Reworking a nanobody against a DUF6916 family protein

The target is a DUF6916 family protein from Longimicrobium sp.

Target sequence: MPRLGAEPGTYDDFTIDRFLPRVGEVFHVVGEASEPIAILLSEITRLASDDSPIRTRMPFSLVFHAPPGVRLEQQIYRVENPEMEPFDCFLVPIGPDPFGMRFEAVYT

Starting nanobody binder, numbered in order along the chain: DVQLQESGGGLVQAGGSLRLSCAASGSVSSFNAMGWWRQAPGKEREFVARIRSDGSTLLADSVKGRFTISIDSAENTLALQMNRLKPEDTAVYYCFAATFRVYWGQGTQVTVSS

Backbone model:
């Protein structure tokens, strides 16, 4: 359940169910370079096992992978995917792994 | 844990066809999506195609009209039919399956000679 009064397509509107079908799909960070930067939604993690009784969103995190040379500072980026409306996403670099650079978005 | 094994790669002349298969240790119907990415020499991995559990498909523009993605529930495999192959299609092709996370196969080499 999204937070009470959330505007569609904003931080407070998003729930884990909006992203689960997109795991394994490419998103694009737009407006940062001459070409969109492809990032792969590679993992979603639930961050709590219990809920507030009524209106608390289940907290979750998203991990995106980008090519090894991609550098994105910790900030809000415009992100697109064909199956979703474009949205603003706070991405935090969390260090590389063997598949590339990793960025986390946390929804509490 | 999910294990994926690709097969069907090889050497083919331009204009030819190949069919890749991906066997999964779990039921293919249990995934949100399955699909293929590829990595050409000296390039980053790129998306090729995916199929969702509801049967809807998405293909990269570079392969639309030439590649077809499907699931064979009876064989519990994902397939990629690749037609009218071009040298630009030369890459290692990786199968993936998605739940709350992505699982990757080891990759299979496809080489398209001119």
């Amino acid at each position: 359940m999204p937070r009470l009064g959330a505007e569609p397509g904003t931080y407070d509107d998003f729930t884990i169910d909006r992203f689960l079908p997109r795991v394994g799909e490419v998103f694009h960070v737009v407006g940062e370079a001459s070409e969109p930067i492809a990032i792969l939604l590679s993992e979603i993690t639930r961050l709590a096992s219990d809920d507030s009784p009524i209106r608390t969103r289940m907290p979750f995190s998203l991990v995106f992978h980008a090519p090894p040379g991609v550098r994105l500072e910790q900030q809000i980026y415009r992100v697109e995917n064909p199956e979703m409306e474009p949205f603003d996403c706070f991405l935090v670099p969390i260090g590389p792994d063997p598949f590339g650079m990793r960025f986390e978005a946390v929804y509490t | 844990d999910v294990q994926l094994q690709e097969s069907g790669g090889g050497l083919v002349q331009a204009g030819g066809s190949l069919r890749l298969s991906c066997a999964a240790s779990g039921s293919v119907s249990s995934f949100n999506a399955m699909g293929w990415w590829r990595q050409a020499p000296g390039k980053e991995r790129e998306f090729v195609a995916r199929i969702r559990s509801d049967g809807s498909t998405l293909l990269a523009d570079s392969v639309k009209g030439r590649f077809t993605i499907s699931i064979d529930s009876a064989e519990n495999t994902l397939a990629l039919q690749m037609n009218r192959l071009k040298p630009e299609d030369t890459a290692v092709y990786y199968c993936f399956a998605a739940t709350f996370r992505v699982y990757w196969g080891q990759g299979t080499q496809v080489t398209v000679s001119s």

No laboratory measurement of affinity supports what follows: the structures and the outcomes alike are computed predictions.

1. Is F to H at position 96 a neutral change as far as binding goes? The starting design is the current lead. Its F96, in CDR3, packs against the target's G24, and the mutation puts a smaller, more polar ring there.
Prediction: No, it's detrimental. The candidate ranks below the current lead, which stays. The model does not settle on a reliable placement for H96, so its new contacts can't be read, and the old contact alone does not explain the loss.

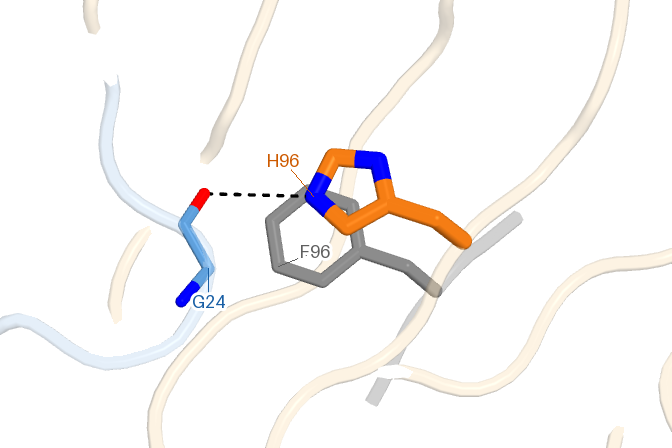
Close-up of F to H at position 96, with the old side chain gray, the new one orange and the target's G24 blue. Here and below, any dashes link polar atoms that lie close in one sampled model; the description keeps to bonds found in a majority of the models.

2. Could you kindly advise me whether R to E at position 52 together with R to T at position 101 weakens or strengthens the grip of this binder on the target? In CDR2, R52 forms salt bridges with the target's E25 and E83, though it also sits near the like-charged R22. In CDR3, R101 packs on the target's E43.
Prediction: It weakens it, and the lead is unchanged. Neither new side chain is placed with confidence. A likely reason is that E52 brings negative charge towards two target glutamates, but the pair can't be separated here.

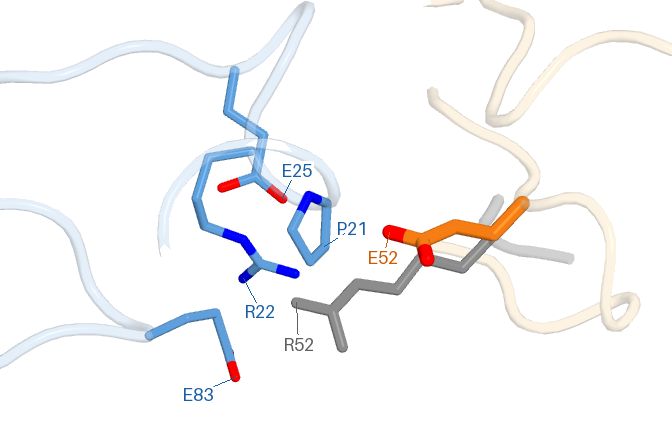
Close-up of R to E at position 52, with the target's P21, R22, E25 and E83.

3. Does R to M at position 52 strengthen how the binder holds onto the target? The arginine being replaced is the same CDR2 residue, salt-bridged to the target's E25 and E83. Methionine is also long and flexible, but it carries no charge.
Prediction: No, binding gets weaker, and the current lead stands. The modelled position of M52 is too uncertain to list contacts. With this single mutation, the probable cause is the loss of the positive charge that faced E25 and E83.

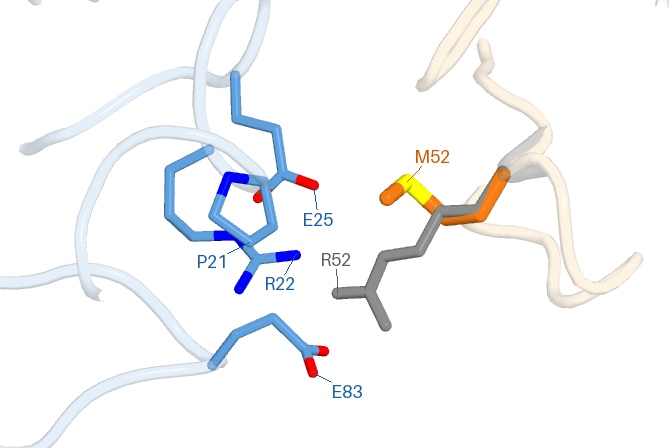
Close-up of R to M at position 52, laid onto the earlier design's pose, with the target's P21, R22, E25 and E83.

4. Kindly let me know what you would expect V to R at position 102 to do to the strength of binding, if anything. V102, in CDR3, packs on the target's V23 and S42, and its backbone hydrogen-bonds with the backbone of S42. Arginine is much longer and positively charged.
Prediction: Probably weaken it. The lead does not change. No dependable contacts emerge for R102. A charged side chain is probably a poor replacement for a small greasy one beside V23.

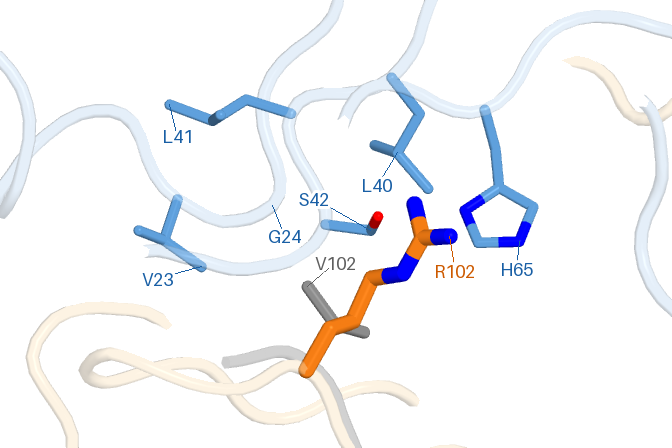
Close-up of V to R at position 102, laid onto the earlier design's pose, with the target's V23, G24, L40, L41, S42 and H65.

5. Is the pair R to S at position 52 and F to G at position 96 a neutral change as far as binding goes? R52 holds the target's E25 and E83 through salt bridges, while F96 packs on G24. Serine is short and uncharged, and glycine has no side chain beyond a hydrogen.
Prediction: No, it's detrimental, so the lead is kept. The model gives no trustworthy contacts for either new residue. Losing the charge at 52 probably contributes, but the share due to position 96 remains unknown.

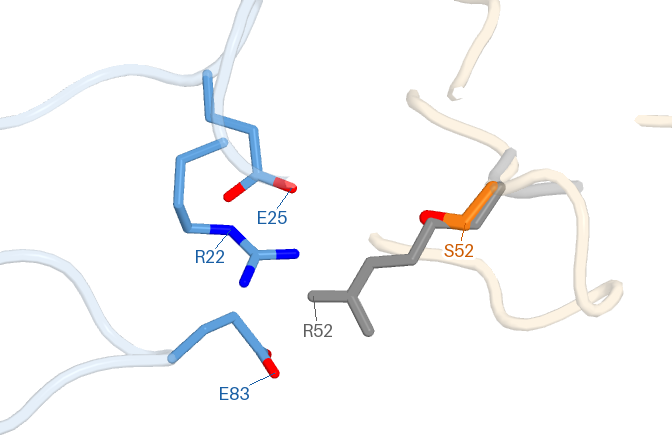
Close-up of R to S at position 52, laid onto the earlier design's pose, with the target's R22, E25 and E83.

6. Could you kindly advise me whether A to Y at position 98 weakens or strengthens the grip of this binder on the target? A98 is a small CDR3 residue packed on the target's V23. Tyrosine brings a large aromatic ring with a polar hydroxyl.
Prediction: It weakens it, and the same lead goes forward. Where Y98 would sit is not clear from the model. The likeliest reason is size: the ring needs far more room than alanine's methyl group.

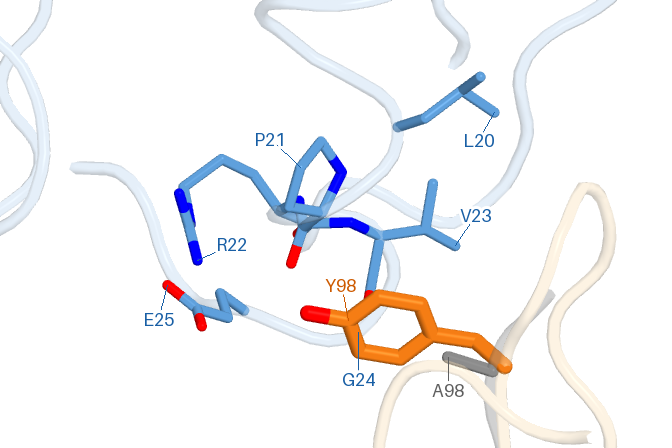
Close-up of A to Y at position 98, laid onto the earlier design's pose, with the target's L20, P21, R22, V23, G24 and E25.

7. Does combining A to F at position 98 with V to L at position 102 strengthen how the binder holds onto the target? Both CDR3 residues pack on the target's V23. V102 also packs on S42 and shares a backbone-to-backbone hydrogen bond with it. Both replacements are larger and greasy.
Prediction: No, binding gets weaker, and the lead remains as it was. Neither residue has a pose worth reading. Added bulk may be the problem, but this candidate does not show which mutation is responsible.

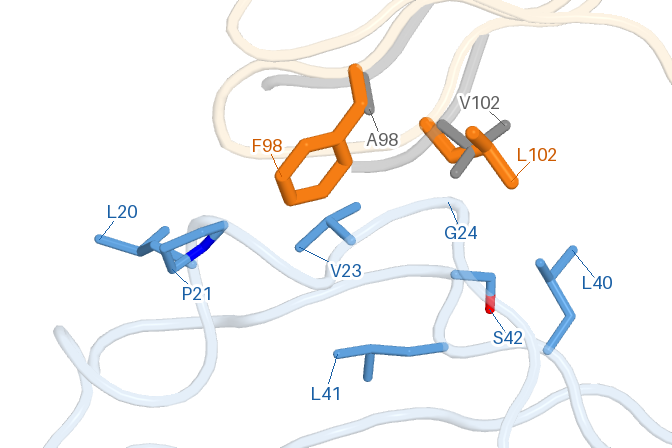
Close-up of V to L at position 102 and A to F at position 98, laid onto the earlier design's pose, with the target's L20, P21, V23, G24, L40, L41 and S42.

8. Kindly let me know what you would expect V to N at position 102 to do to the strength of binding, if anything. The valine's side chain rests on the target's V23 and S42, and its backbone bonds with that of S42. Asparagine is of broadly similar size but polar.
Prediction: Probably weaken it. The current lead is retained. The contacts of N102 can't be stated with confidence. Since size changes little, the swap from greasy to polar is the more likely reason.

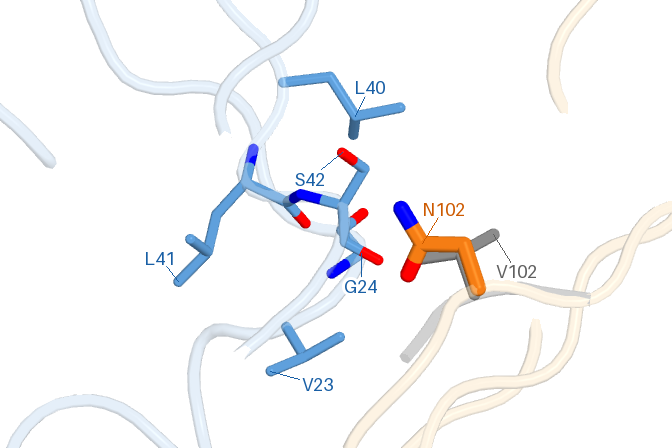
Close-up of V to N at position 102, laid onto the earlier design's pose, with the target's V23, G24, L40, L41 and S42.

9. Is R to F at position 52 a neutral change as far as binding goes? R52 makes salt bridges to the target's E25 and E83 from CDR2 and packs against E83 as well. Phenylalanine offers a broad, uncharged aromatic ring.
Prediction: No, it's detrimental, and the lead holds its place. The model is unsure how F52 meets the target. A greasy ring can't replace a positive charge opposite two glutamates, which is the probable reason for the loss.

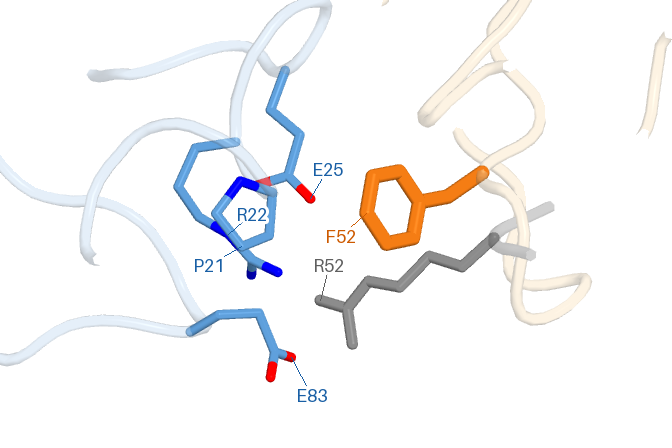
Close-up of R to F at position 52, with the target's P21, R22, E25 and E83.

10. Could you kindly advise me whether N to G at position 32 weakens or strengthens the grip of this binder on the target? N32, in CDR1, uses its side chain to hydrogen-bond to the backbone of the target's L20. Glycine has no side chain to do this.
Prediction: It weakens it, and the lead is not replaced. The pose around G32 is not firm enough to interpret, but the lost side-chain hydrogen bond is a likely cause.

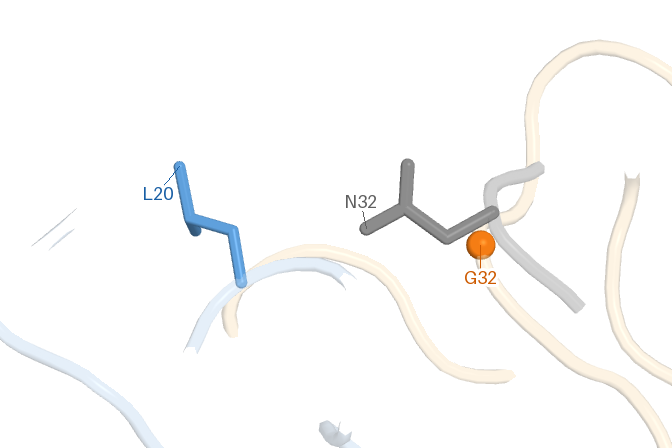
Close-up of N to G at position 32, with the target's L20.

11. Does F to N at position 96 strengthen how the binder holds onto the target? F96 packs on the target's G24 from CDR3. Asparagine is smaller, polar and not aromatic.
Prediction: Yes, it strengthens binding, and this candidate becomes the current lead. N96 makes no steady contact with the target, so the gain does not come from a new contact of its own. The contacts leave the reason open.

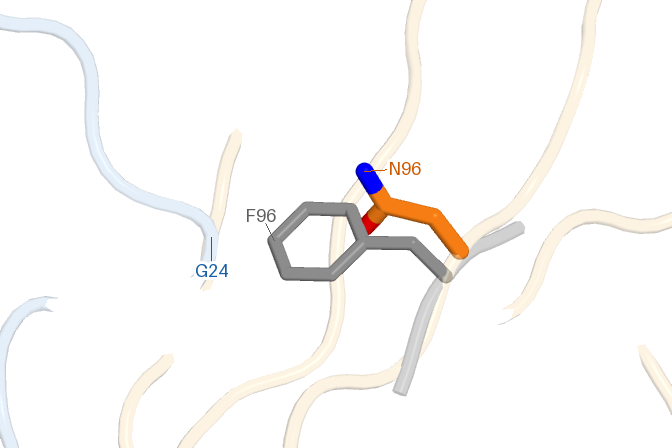
Close-up of F to N at position 96, with the target's G24.

12. Kindly let me know what you would expect T to S at position 99 together with V to I at position 102 to do to the strength of binding, if anything. Both are in CDR3. T99 only grazes the target's L20 and V23. V102, in this lead, packs on S42 and keeps the backbone hydrogen bond with it.
Prediction: Probably strengthen it, and the pair is carried forward in the new lead. S99 still makes only marginal contact. I102 packs on G24, L40 and S42 and keeps the backbone bond, while the binder's F100 gains packing on L20 and I44. Isoleucine's extra greasy surface is a plausible reason, though the two mutations were not tested apart.

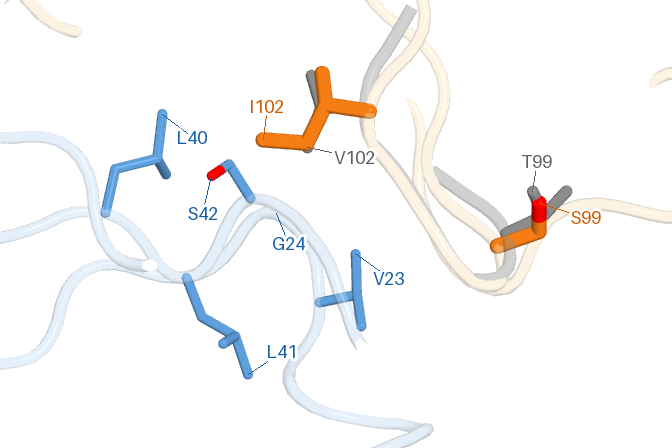
Close-up of V to I at position 102 and T to S at position 99, with the target's V23, G24, L40, L41 and S42.

13. Is L to K at position 58 a neutral change as far as binding goes? L58 lies in CDR2 and has no steady contact with the target. Lysine replaces a greasy side chain with a long, positively charged one.
Prediction: No, it's beneficial, and the candidate takes over as the current lead. K58 does not steadily touch the target either. The binder's F100 gains packing on I16, but the contacts do not show how a change at 58 would bring that about.

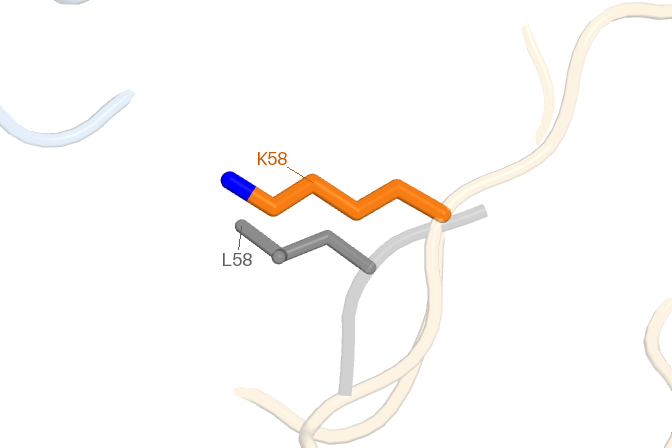
Close-up of L to K at position 58, where no target residue is close enough to be drawn.

14. Could you kindly advise me whether I to L at position 102 weakens or strengthens the grip of this binder on the target? I102 packs on the target's G24, L40 and S42 and pairs with S42 through the backbone. Leucine has the same number of carbons, branched differently.
Prediction: It strengthens it, and leucine is carried forward in the new lead. L102 keeps all of those contacts, while the binder's R45 loses its packing on F99. The contact list therefore does not explain the gain; a better fit of the leucine shape is only a possibility.

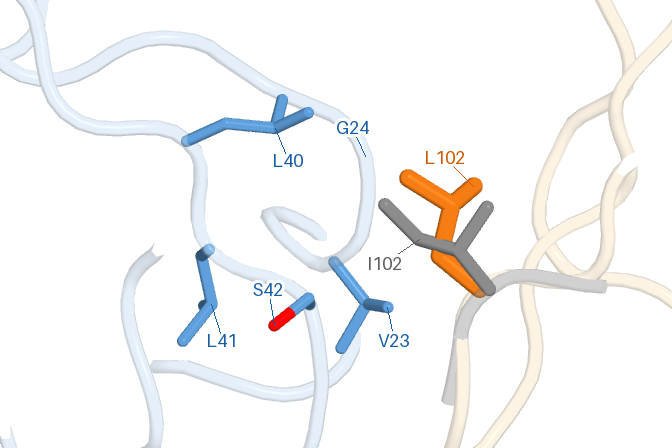
Close-up of I to L at position 102, with the target's V23, G24, L40, L41 and S42.

15. Does A to T at position 98 strengthen how the binder holds onto the target? A98 still packs on the target's V23 in this lead. Threonine is somewhat larger and adds a hydroxyl.
Prediction: No, binding gets much weaker, and the lead stays. T98 keeps the contact with V23, but the binder's W37 no longer packs on V26. The extra size or polarity may disturb the packing nearby, though one lost contact hardly accounts for so large a drop.

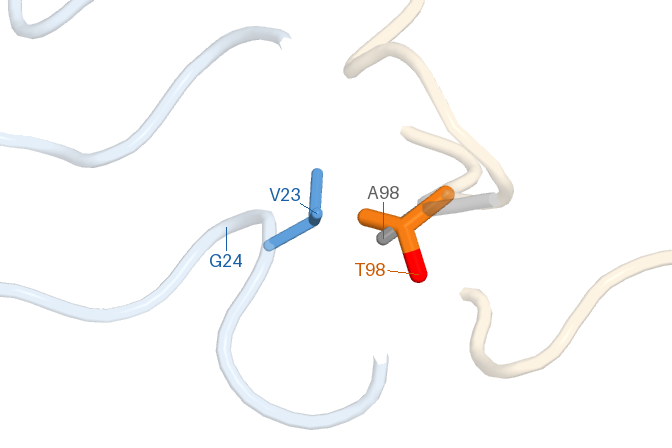
Close-up of A to T at position 98, with the target's V23 and G24.

16. Kindly let me know what you would expect L to Y at position 102 to do to the strength of binding, if anything. L102 packs on the target's G24, L40 and S42, with a backbone hydrogen bond to S42. Tyrosine is bulkier, aromatic and partly polar.
Prediction: Probably weaken it, and by a large margin, so the lead is untouched. No reliable arrangement is found for Y102. Its greater bulk is the likely difficulty.

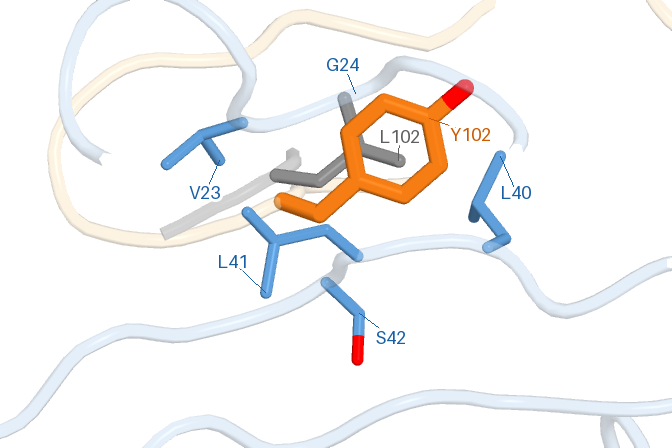
Close-up of L to Y at position 102, with the target's V23, G24, L40, L41 and S42.

17. Is the pair R to M at position 52 and A to G at position 98 a neutral change as far as binding goes? R52 keeps its salt bridges with the target's E25 and E83, and A98 its packing on V23. Methionine removes the charge, and glycine removes the methyl group.
Prediction: No, it's strongly detrimental, and the lead survives. The new contacts remain unresolved at both positions. Loss of charge at 52 probably matters, as it did when methionine was tried alone, but the effect of G98 can't be singled out.

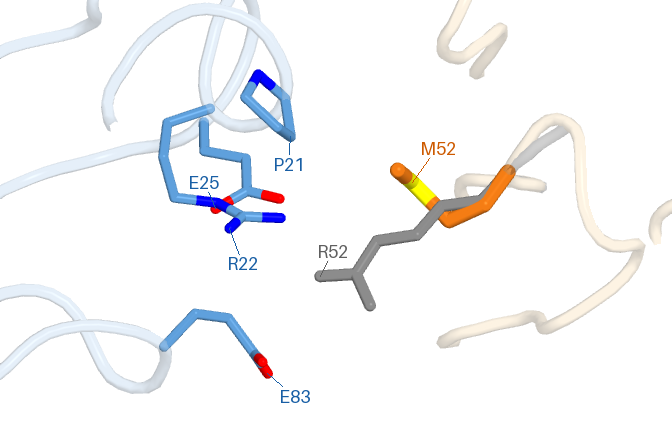
Close-up of R to M at position 52, laid onto the earlier design's pose, with the target's P21, R22, E25 and E83.

18. Could you kindly advise me whether F to Y at position 100 together with L to S at position 102 weakens or strengthens the grip of this binder on the target? F100 packs on the target's I16, L20, I44 and R46 and forms a backbone-to-backbone hydrogen bond with I44. L102 packs on G24, L40 and S42 and bonds likewise with S42.
Prediction: It weakens it greatly, and the lead is not displaced. Neither replacement has a pose that can be trusted. Serine's small, polar side chain probably gives up greasy packing, but the two effects are not separated.

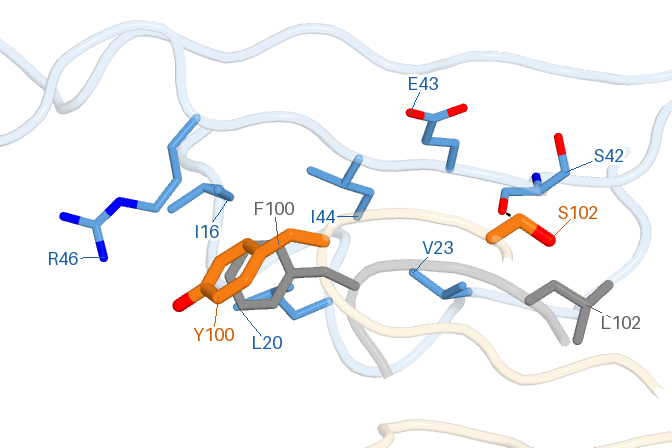
Close-up of F to Y at position 100 and L to S at position 102, with the target's I16, L20, V23, S42, E43, I44 and R46.

The best design overall is the lead from candidate 14, which carries K58, N96, S99 and L102. It is predicted to bind much more strongly than the starting design.

Final sequence: DVQLQESGGGLVQAGGSLRLSCAASGSVSSFNAMGWWRQAPGKEREFVARIRSDGSTKLADSVKGRFTISIDSAENTLALQMNRLKPEDTAVYYCNAASFRLYWGQGTQVTVSS

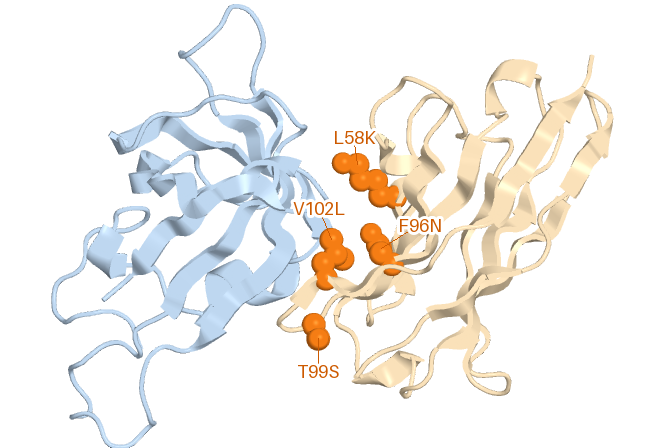
The whole final complex, with the target pale blue, the binder pale orange and the side chains that differ from the start shown as orange spheres.

What does this target want from a binder? The predictions favor a greasy CDR3 flanked by a positive charge and a polar anchor. At position 102, a mid-sized greasy side chain suits the target's G24, L40 and S42: leucine ranks above isoleucine, while arginine, asparagine and tyrosine each rank lower than the residue they replace. F100 has the widest greasy contact, on I16, L20 and I44, and is worth keeping, although its only replacement came paired with another mutation.

Position 52 calls for arginine, facing E25 and E83. Every candidate that replaces it ranks worse, including methionine and phenylalanine tried alone. Position 32 favors asparagine, whose side chain reaches the backbone of L20. Position 98 favors alanine: threonine and tyrosine fail alone, while phenylalanine and glycine were tried only in pairs.

Two lessons stay open. Asparagine at 96 and lysine at 58 are predicted to help without steady target contacts, so a contact list does not tell the whole story. And histidine's poor showing at 96 warns against assuming that any polar residue will do there.